# Mutating an antibody Fv against a Streptomyces I36 protein

The target is a peptidase inhibitor family I36 protein from Streptomyces platensis, possibly a single domain of it. Its binding site is made mostly of loops and mixes positively charged side chains with aromatic and aliphatic ones. All structures and binding effects here are inferred by computation rather than observed in experiments.

Target sequence: MGRRAPAVPGLRRAGPAQHGSVTVQRAPANCPRTYLCVYPKTNFRGTPKKVRSNNQNLKPCGGAFKYPLSAYNNGSQCSVTVYEKPNYRGGHAKLNRGTGWRFIGSNLMTIYSNKWCVR

Starting Fv: VH: QVQLQESGPGLVKPSETLSLTCTVSGGSINLRGYEWTWIRQSPGKGLEWIGHIDVARYADYNPSLKSRLTISIDTSKTQFSLKLSSVTAADTAIYYCVRSNAVLSSDIWGQGTMVTVSS VL: DIQMTQSPSSLSASVGDRVTITCQASQDSFFSLNWYQQKPGKAPKLLIYDTKNLQTGVPSRFSGSGSGTDFTFTISSLQPEDIATYFCQHIGEDGEAFGGGTKVEIK

In silico complex, binder last:
């Protein structure tokens, strides 16, 4: 609900609602290579939760997954899709390699599962 | 229209606690990604960030003030507050309450309140 | 902590002049730089966020640019209503820092 996305019915647009997602030319210092980093504050501030593999259920990990406000994909090869619910369900968004969301808006209130692209 | 208004005593004795409240009107304080911020301004130090709080997390404070500083938020009263203990003449300033939006710009400022620390 | 050095501390210019103000960060800023205008007796007003983006309602004669440690704010044609003090602001991992300000006057 609340879509402002292009004319692809049924998809929810994620990321910042007010200022848009931006490409960040270099990774935040606290996001190691090969990781998706999910932050409890905007603009990659705070201590991130770090994700290296596919995860079916991140809900028990809490922290920034419960209130994600920014994220950066410092993965080596792949985009990553993140989901509001466990088991790759609910609202979702794809974050391309070498990019980040400086603000995650209300279209992605949690990050409770993730899937890296298949090569 | 969202408006911010500072309130509190304009005169505080040395060694006492400075207590200010910011009342937010024309909108909600319970907003994702916004930081409710205190900034002060004095002839000697110019503009100085004091600290901020968001509704989902604990406050962050300027390290130079952290040992004397508490920022709190009351969503039911649509207010956030500042307490600065053990004040000296160096704490004399105009105090602003400020809303910082999700992309780290301070887009709404209160009018400011002058606080003088004097016997 | 990152410190911001703003130059000049004051300047005088004629109506219509191009005015340039600079801020230099003590180390490479990973995060945004903002610019504010403050008129006497008033709170600062946001003009430019994230280095170069104009805030809604701000005239196009104001602009910002820069990267790394060096940032520039420009008024392309100074107007009488632009008399004010201008500040840069950096927001980073460990908090916020403001430049010392630039007082702009009309000759």
């Amino acid at each position: 609900m609340g879509r402002r996305a292009p004319a692809v019915p049924g998809l929810r647009r994620a990321g910042p609602a007010q200022h848009g997602s931006v490409t960040v030319q270099r990774a935040p210092a606290n996001c190691p290579r090969t990781y998706l980093c999910v932050y409890p504050k905007t603009n990659f501030r705070g201590t991130p939760k770090k994700v290296r593999s596919n995860n079916q259920n991140l809900k028990p990990c809490g922290g920034a997954f419960k209130y994600p406000l920014s994220a950066y994909n410092n993965g080596s090869q792949c985009s990553v899709t993140v989901y509001e619910k466990p088991n790759y369900r609910g609202g979702h968004a794809k974050l391309n390699r070498g990019t980040g969301w400086r603000f995650i808006g209300s279209n992605l209130m949690t990050i409770y599962s993730n899937k890296w692209c298949v090569r | 229209q969202v408006q911010l208004q500072e309130s509190g005593p304009g005169l505080v004795k040395p060694s006492e606690t400075l207590s200010l409240t910011c009342t937010v009107s024309g909108g909600s304080i319970n907003l994702r990604g916004y930081e409710w911020t205190w900034i002060r301004q004095s002839p000697g130090k110019g503009l100085e960030w004091i600290g901020h709080i968001d509704v989902a997390r604990y406050a962050d404070y300027n390290p130079s003030l952290k040992s004397r500083l508490t920022i709190s938020i009351d969503t039911s009263k649509t207010q956030f507050s500042l307490k600065l203990s053990s004040v000296t003449a160096a704490d004399t300033a105009i105090y602003y309450c400020v809303r910082s939006n999700a992309v780290l710009s301070s887009d709404i400022w209160g009018q400011g309140t002058m606080v003088t620390v004097s016997s | 902590d990152i410190q911001m050095t703003q130059s000049p501390s004051s300047l005088s210019a004629s109506v219509g002049d191009r005015v340039t103000i600079t801020c230099q960060a003590s180390q490479d800023s990973f995060f945004s730089l903002n610019w504010y205008q403050q008129k006497p007796g008033k709170a600062p007003k946001l003009l430019i966020y994230d280095t170069k983006n104009l805030q809604t309602g701000v005239p196009s004669r104001f602009s910002g640019s820069g990267s790394g440690t060096d940032f520039t704010f420009t008024i392309s044609s100074l107007q009488p209503e632009d008399i004010a003090t201008y500040f840069c602001q950096h927001i980073g991992e460990d908090g916020e820092a403001f430049g010392g300000g630039t007082k702009v006057e009309i000759k």

Numbering runs sequentially along each chain rather than following an antibody scheme.

The starting model has four salt bridges: heavy-chain E35 and D60 pair with target R45 and K41, and light-chain D28 and D50 with target R26 and R102. This design is the first running best.

## Design 1

The mutations are heavy-chain Y to P at position 34, and light-chain F to S at position 30, D to K at position 50 and G to N at position 92. The predicted outcome is a large loss of affinity.

In the running best, light-chain F30 lies against target R26, P28 and F44, a surface serine is too small to cover. Lysine at position 50 turns the partner of target R102 into a like charge. Either could hurt, but the design has no reliable pose in which to check. Heavy-chain Y34 has no steady contact, and light-chain G92 only grazes target R45. The mutations are dropped.

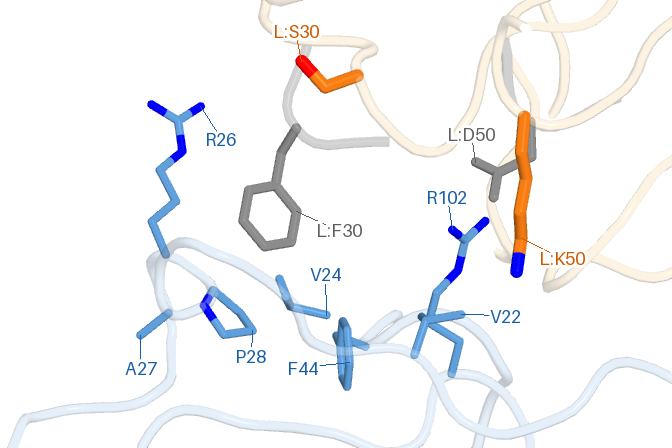
Light-chain F to S at position 30 and D to K at position 50 are overlaid on the earlier pose near target R26, P28, F44 and R102, with old side chains gray, new ones orange and target residues blue. Dashes in these pictures mark polar contacts in a single prediction; the text goes by what most predictions agree on, which may be fewer bonds.

## Design 2

With heavy-chain V to T at position 103 and L to G at position 104, plus light-chain F to Y at position 30, predicted affinity falls sharply.

In CDR-H3, V103 rests on target H19, and L104 on target N43 and R45. Glycine removes the leucine side chain and loosens the backbone, a plausible cost, while threonine and tyrosine add polarity with little change in shape. The binder cannot be placed confidently, so the cause stays open and the running best stands.

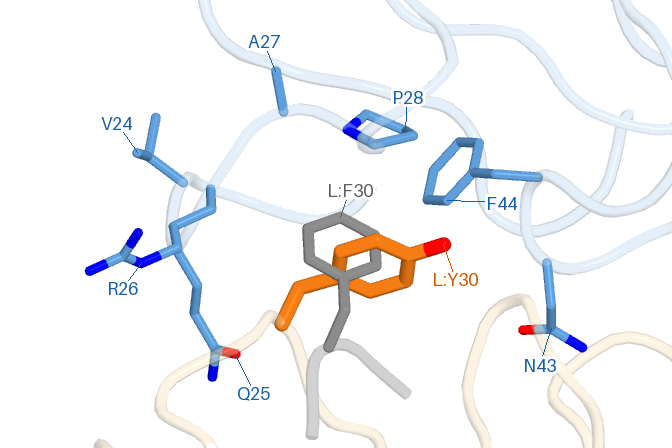
Light-chain F to Y at position 30 is shown near target V24, R26, P28 and F44.

## Design 3

Our model estimates that heavy-chain G to A at position 33, R to G at position 57 and V to I at position 103, with light-chain D to L at position 28, greatly diminish binding.

Leucine cannot keep the light-chain salt bridge to target R26. Heavy-chain G33 brushes target T42, L69 and F103, so even a methyl group might crowd it, and isoleucine adds bulk beside target H19. Heavy-chain R57 has no regular contact to lose. No dependable pose emerges, and nothing is kept.

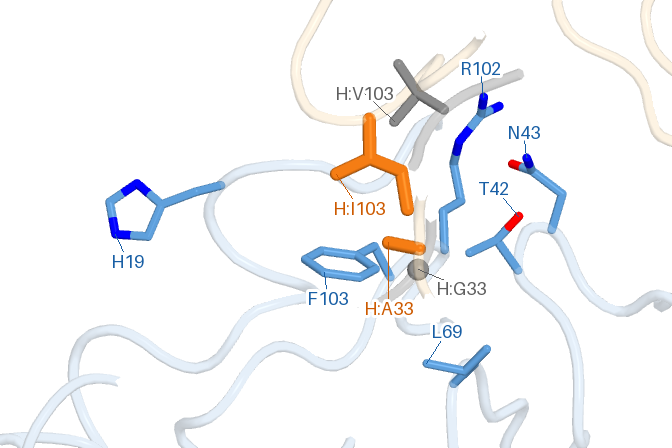
Heavy-chain V to I at position 103 and G to A at position 33 appear with target H19, T42, L69 and F103.

## Design 4

The mutations are heavy-chain R to T at position 32 and L to I at position 104, and light-chain E to T at position 93. The predicted outcome is a steep drop in affinity.

Heavy-chain R32, in CDR-H1, hydrogen-bonds to the backbone of target P68 and I104 while packing against L69 and M109. Threonine is probably too short to do both jobs. Isoleucine reshapes the side chain facing target N43 and R45, and light-chain E93 has only glancing contacts to give up. The new pose is uncertain, and the design is set aside.

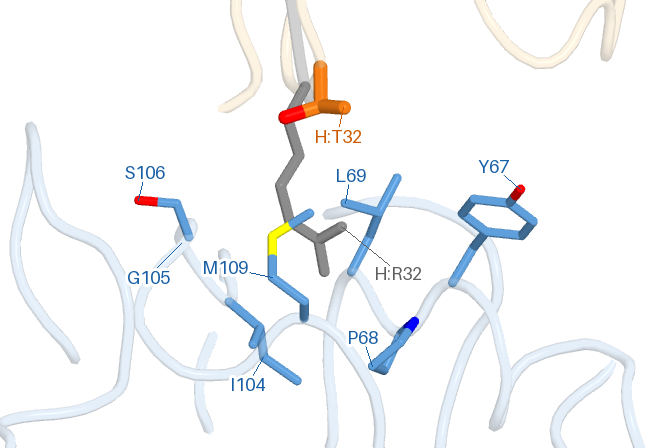
Heavy-chain R to T at position 32 is superimposed on the earlier pose beside target P68, L69, I104 and M109.

## Design 5

With heavy-chain R to Y at position 32, E to T at position 35 and R to D at position 57, predicted affinity falls far below the running best.

Tyrosine offers packing surface but lacks arginine's several hydrogen-bond donors for the target backbone. Threonine at position 35 also removes the charge that pairs with target R45. With no trustworthy pose, these likely costs cannot be separated from the charge reversal at position 57. None carries forward.

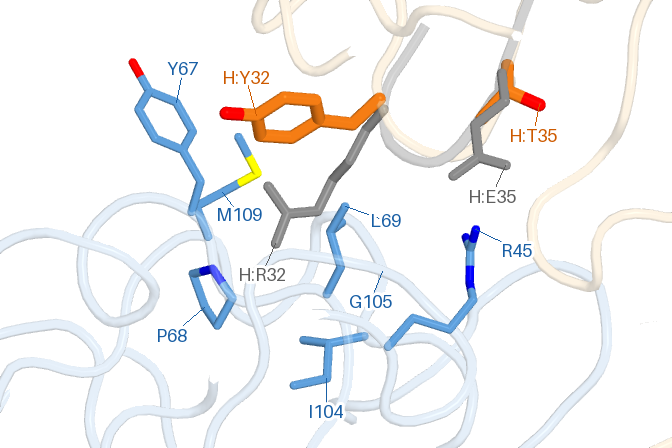
Heavy-chain R to Y at position 32 and E to T at position 35 are laid onto the earlier pose near target R45, P68 and I104.

## Design 6

Our model estimates that heavy-chain V to T at position 103 and L to G at position 104, with light-chain F to Y at positions 30 and 31, weaken binding severely.

This is design 2 plus a hydroxyl on light-chain F31, whose ring lies against target N43. The addition does not restore a credible pose, but a background already predicted to be so poor says little about tyrosine at position 31 itself. The running best is unchanged.

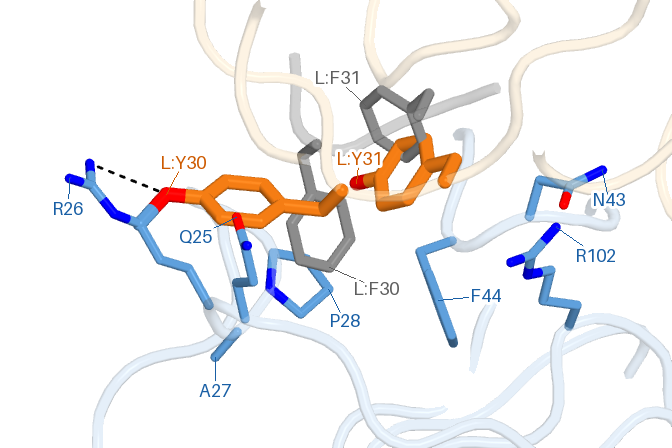
Light-chain F to Y at positions 30 and 31 is drawn with target R26, P28, N43 and F44.

## Design 7

The mutations, all heavy-chain, are R to T at position 32, V to R at position 103 and L to Q at position 104. The predicted outcome is much lower affinity.

Threonine again replaces the side chain that reaches the backbone of target P68 and I104. Two hydrophobic CDR-H3 residues also turn polar, and the new arginine may be repelled by this basic site. The pose is too uncertain to confirm either idea, and the design is discarded.

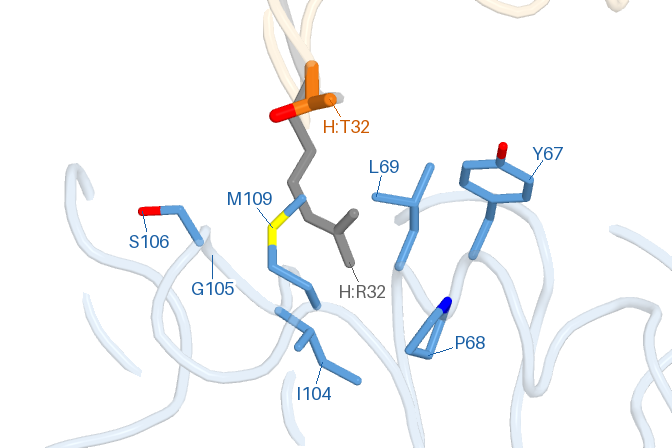
Heavy-chain R to T at position 32 is placed on the earlier pose among target P68, L69, I104 and M109.

## Design 8

With heavy-chain R to I at position 32, Y to T at position 34, R to M at position 57 and L to E at position 104, predicted affinity drops steeply.

Isoleucine could pack against target L69 and M109, but its side chain cannot hydrogen-bond. Glutamate at position 104 might seem suited to target R45, yet no convincing pose results. Positions 34 and 57 have no steady contacts that would explain the loss. All four mutations are left behind.

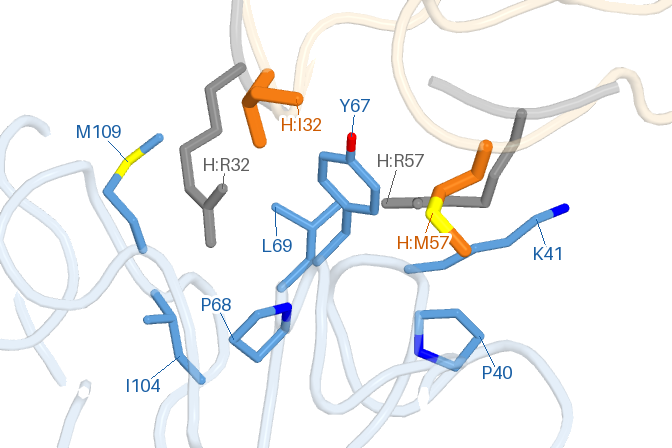
Heavy-chain R to I at position 32 and R to M at position 57 are overlaid on the earlier pose with target K41, Y67, P68 and L69.

## Design 9

Our model estimates that heavy-chain G to E at position 33 and Y to L at position 34, with light-chain F to H at position 30 and D to E at position 50, greatly reduce binding.

Glutamate at position 33 brings bulk and charge close to target L69 and F103. Histidine offers target P28 and F44 a smaller, more polar ring, and the longer acid at position 50 may meet target R102 differently. Lacking a reliable pose, these remain guesses, and the running best holds.

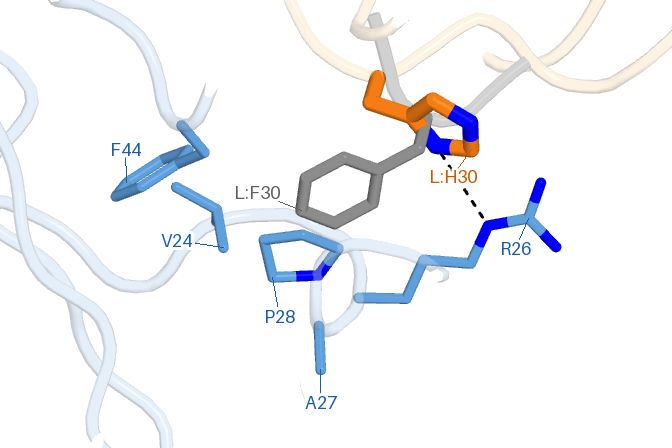
Light-chain F to H at position 30 is shown beside target V24, R26, P28 and F44.

## Design 10

The mutations are heavy-chain A to L at position 56 and V to S at position 103, and light-chain F to I at position 30. The predicted outcome is essentially no change in affinity.

Leucine rests on target Y67, as alanine does. Position 103 trades packing on target H19 for a backbone hydrogen bond to target R102, so valine is not essential there. Light-chain I30 keeps target R26 but loses P28 and F44.

Elsewhere, heavy-chain R32, V55 and Y58 gain packing on target R13, L11 and K41 respectively, while R32 loses its bond to target I104. Gains and losses appear to cancel, and the starting design remains the running best.

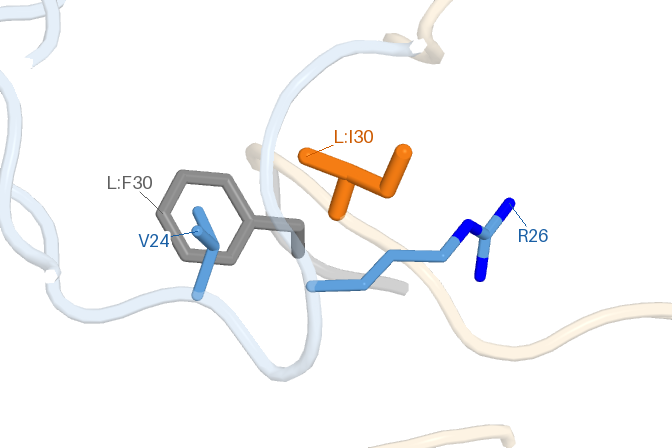
Light-chain F to I at position 30 appears near target V24 and R26, with the old binder laid onto the new pose.

## Design 11

With heavy-chain R to I at position 32, G to Y at position 33 and V to L at position 103, plus light-chain F to L at position 31, predicted affinity falls heavily.

CDR-H1 gives up arginine's hydrogen bonds and must fit a large ring where glycine skims target T42, L69 and F103. The leucines also alter the surfaces facing target H19 and N43. The model finds no secure placement, so no single mutation can be blamed, and none is retained.

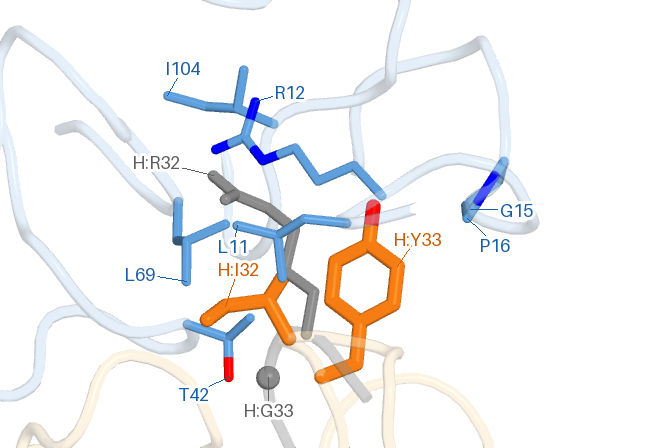
Heavy-chain R to I at position 32 and G to Y at position 33 are drawn with target L11, T42, L69 and I104.

## Design 12

Our model estimates that heavy-chain R to W at position 32 and D to Y at position 60, with light-chain S to M at position 32, sharply diminish binding.

Tryptophan is large but rigid, and probably cannot reproduce arginine's reach to the target backbone. Tyrosine at position 60 forfeits the salt bridge to target K41, while light-chain S32 has no consistent contact. The pose is unresolved, and the running best stays.

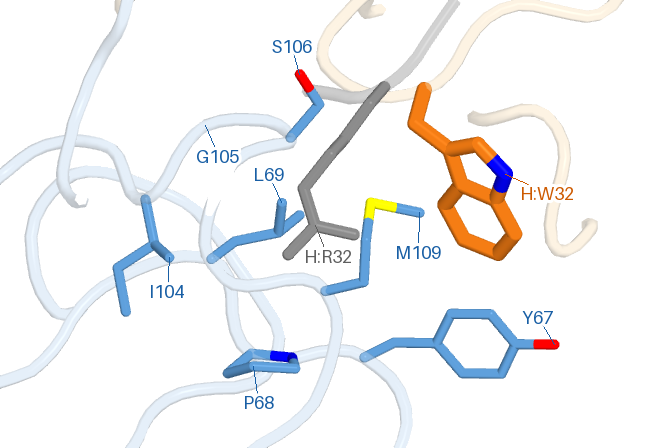
Heavy-chain R to W at position 32 is superimposed on the earlier pose near target P68, L69, I104 and M109.

## Design 13

The mutations are heavy-chain Y to V at position 34 and L to F at position 104, and light-chain F to Y at position 30. The predicted outcome is a gain of affinity.

The pose shifts. Heavy-chain position 104 moves from target N43 and R45 to H19 and F103, whose rings may suit an aromatic partner. Light-chain Y30 keeps target F44 and exchanges R26 and P28 for V24. Heavy-chain V34 only brushes target L11. Heavy-chain V103 gains target N43 and R102, while its neighbor A102 loses its backbone bond to target N43 and its packing on target F103.

The same tyrosine appears in designs 2 and 6 alongside glycine at heavy-chain position 104, so its company evidently matters. No mutation earns the credit alone, and all three carry forward in the new running best.

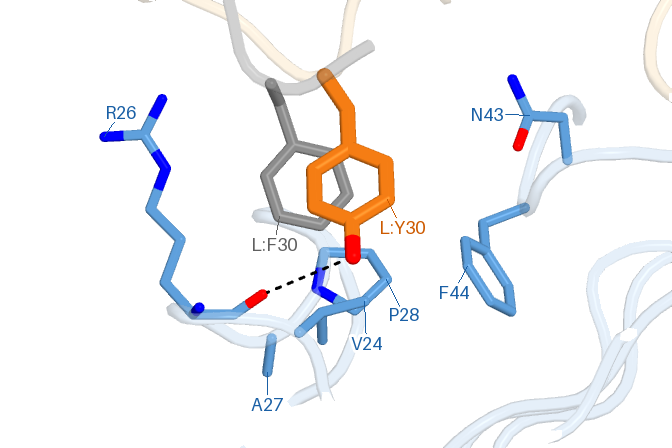
Light-chain F to Y at position 30 is shown with target V24, R26, P28 and F44.

## Design 14

With heavy-chain Y to R at position 58 and A to P at position 102, plus light-chain Y to W at position 30 and E to D at position 93, predicted affinity rises above that of design 13.

The pose shifts again. Heavy-chain position 58, previously without a steady contact, now packs on target P40 and Y67 and hydrogen-bonds to both backbones. Light-chain W30 spans target V24, R26, P28 and F44, covering everything that phenylalanine and tyrosine reach separately.

Light-chain E93 only grazes target N30, whereas D93 hydrogen-bonds to the backbone of target G46 and, through its own backbone, to target K41. Heavy-chain P102, like the alanine before it, touches the target lightly, though it may stiffen CDR-H3. Light-chain F31 gains target R45, and heavy-chain V103 loses target N43. The four mutations are kept together, their individual shares unknown.

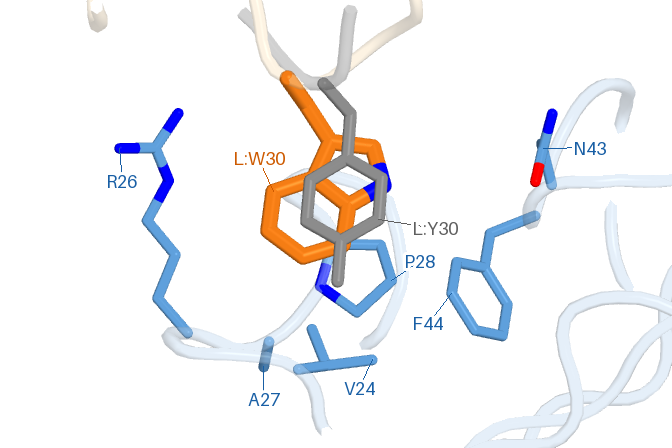
Light-chain Y to W at position 30 appears beside target V24, R26, P28 and F44.

## What the predictions favor

The overall best is design 14, which also inherits heavy-chain V34 and F104. It is predicted to bind far better than the start, with moderate confidence in its modelled interface.

Final Fv: VH: QVQLQESGPGLVKPSETLSLTCTVSGGSINLRGVEWTWIRQSPGKGLEWIGHIDVARRADYNPSLKSRLTISIDTSKTQFSLKLSSVTAADTAIYYCVRSNPVFSSDIWGQGTMVTVSS VL: DIQMTQSPSSLSASVGDRVTITCQASQDSWFSLNWYQQKPGKAPKLLIYDTKNLQTGVPSRFSGSGSGTDFTFTISSLQPEDIATYFCQHIGDDGEAFGGGTKVEIK

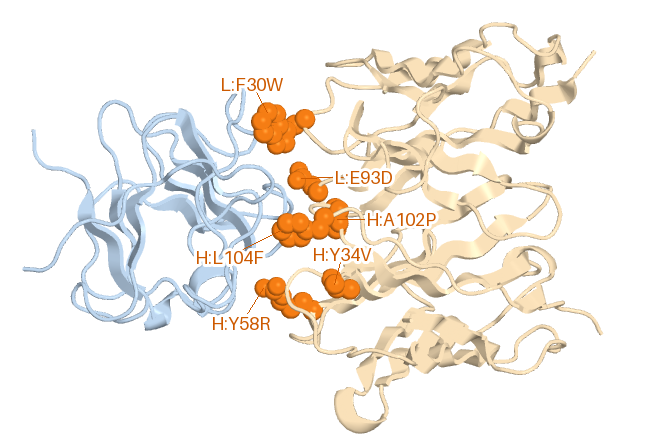
The final complex shows the target in pale blue and the binder in pale orange, with side chains that differ from the start as orange spheres.

The predictions favor acidic residues facing the target's positive charges: heavy-chain E35 for R45, heavy-chain D60 for K41, light-chain D28 for R26 and light-chain D50 for R102. Heavy-chain H52 and light-chain D93 add hydrogen bonds around target K41 and G46. Arginine suits heavy-chain positions 32 and 58, where it both packs and bonds to the target backbone, at P68 and I104 and at P40 and Y67 respectively.

They also favor a broad aromatic at light-chain position 30 for the target's V24, R26, P28 and F44 patch, and phenylalanine at heavy-chain position 104 against target F103. Hydrophobic light-chain F31 and I91 pack against target R45.

Avoid replacing heavy-chain R32, enlarging heavy-chain G33, disturbing the salt bridges, or putting glycine or a polar residue at heavy-chain position 104. Every design that does so is predicted to bind far worse, although each carries other mutations too, so these cautions are inferences from combinations.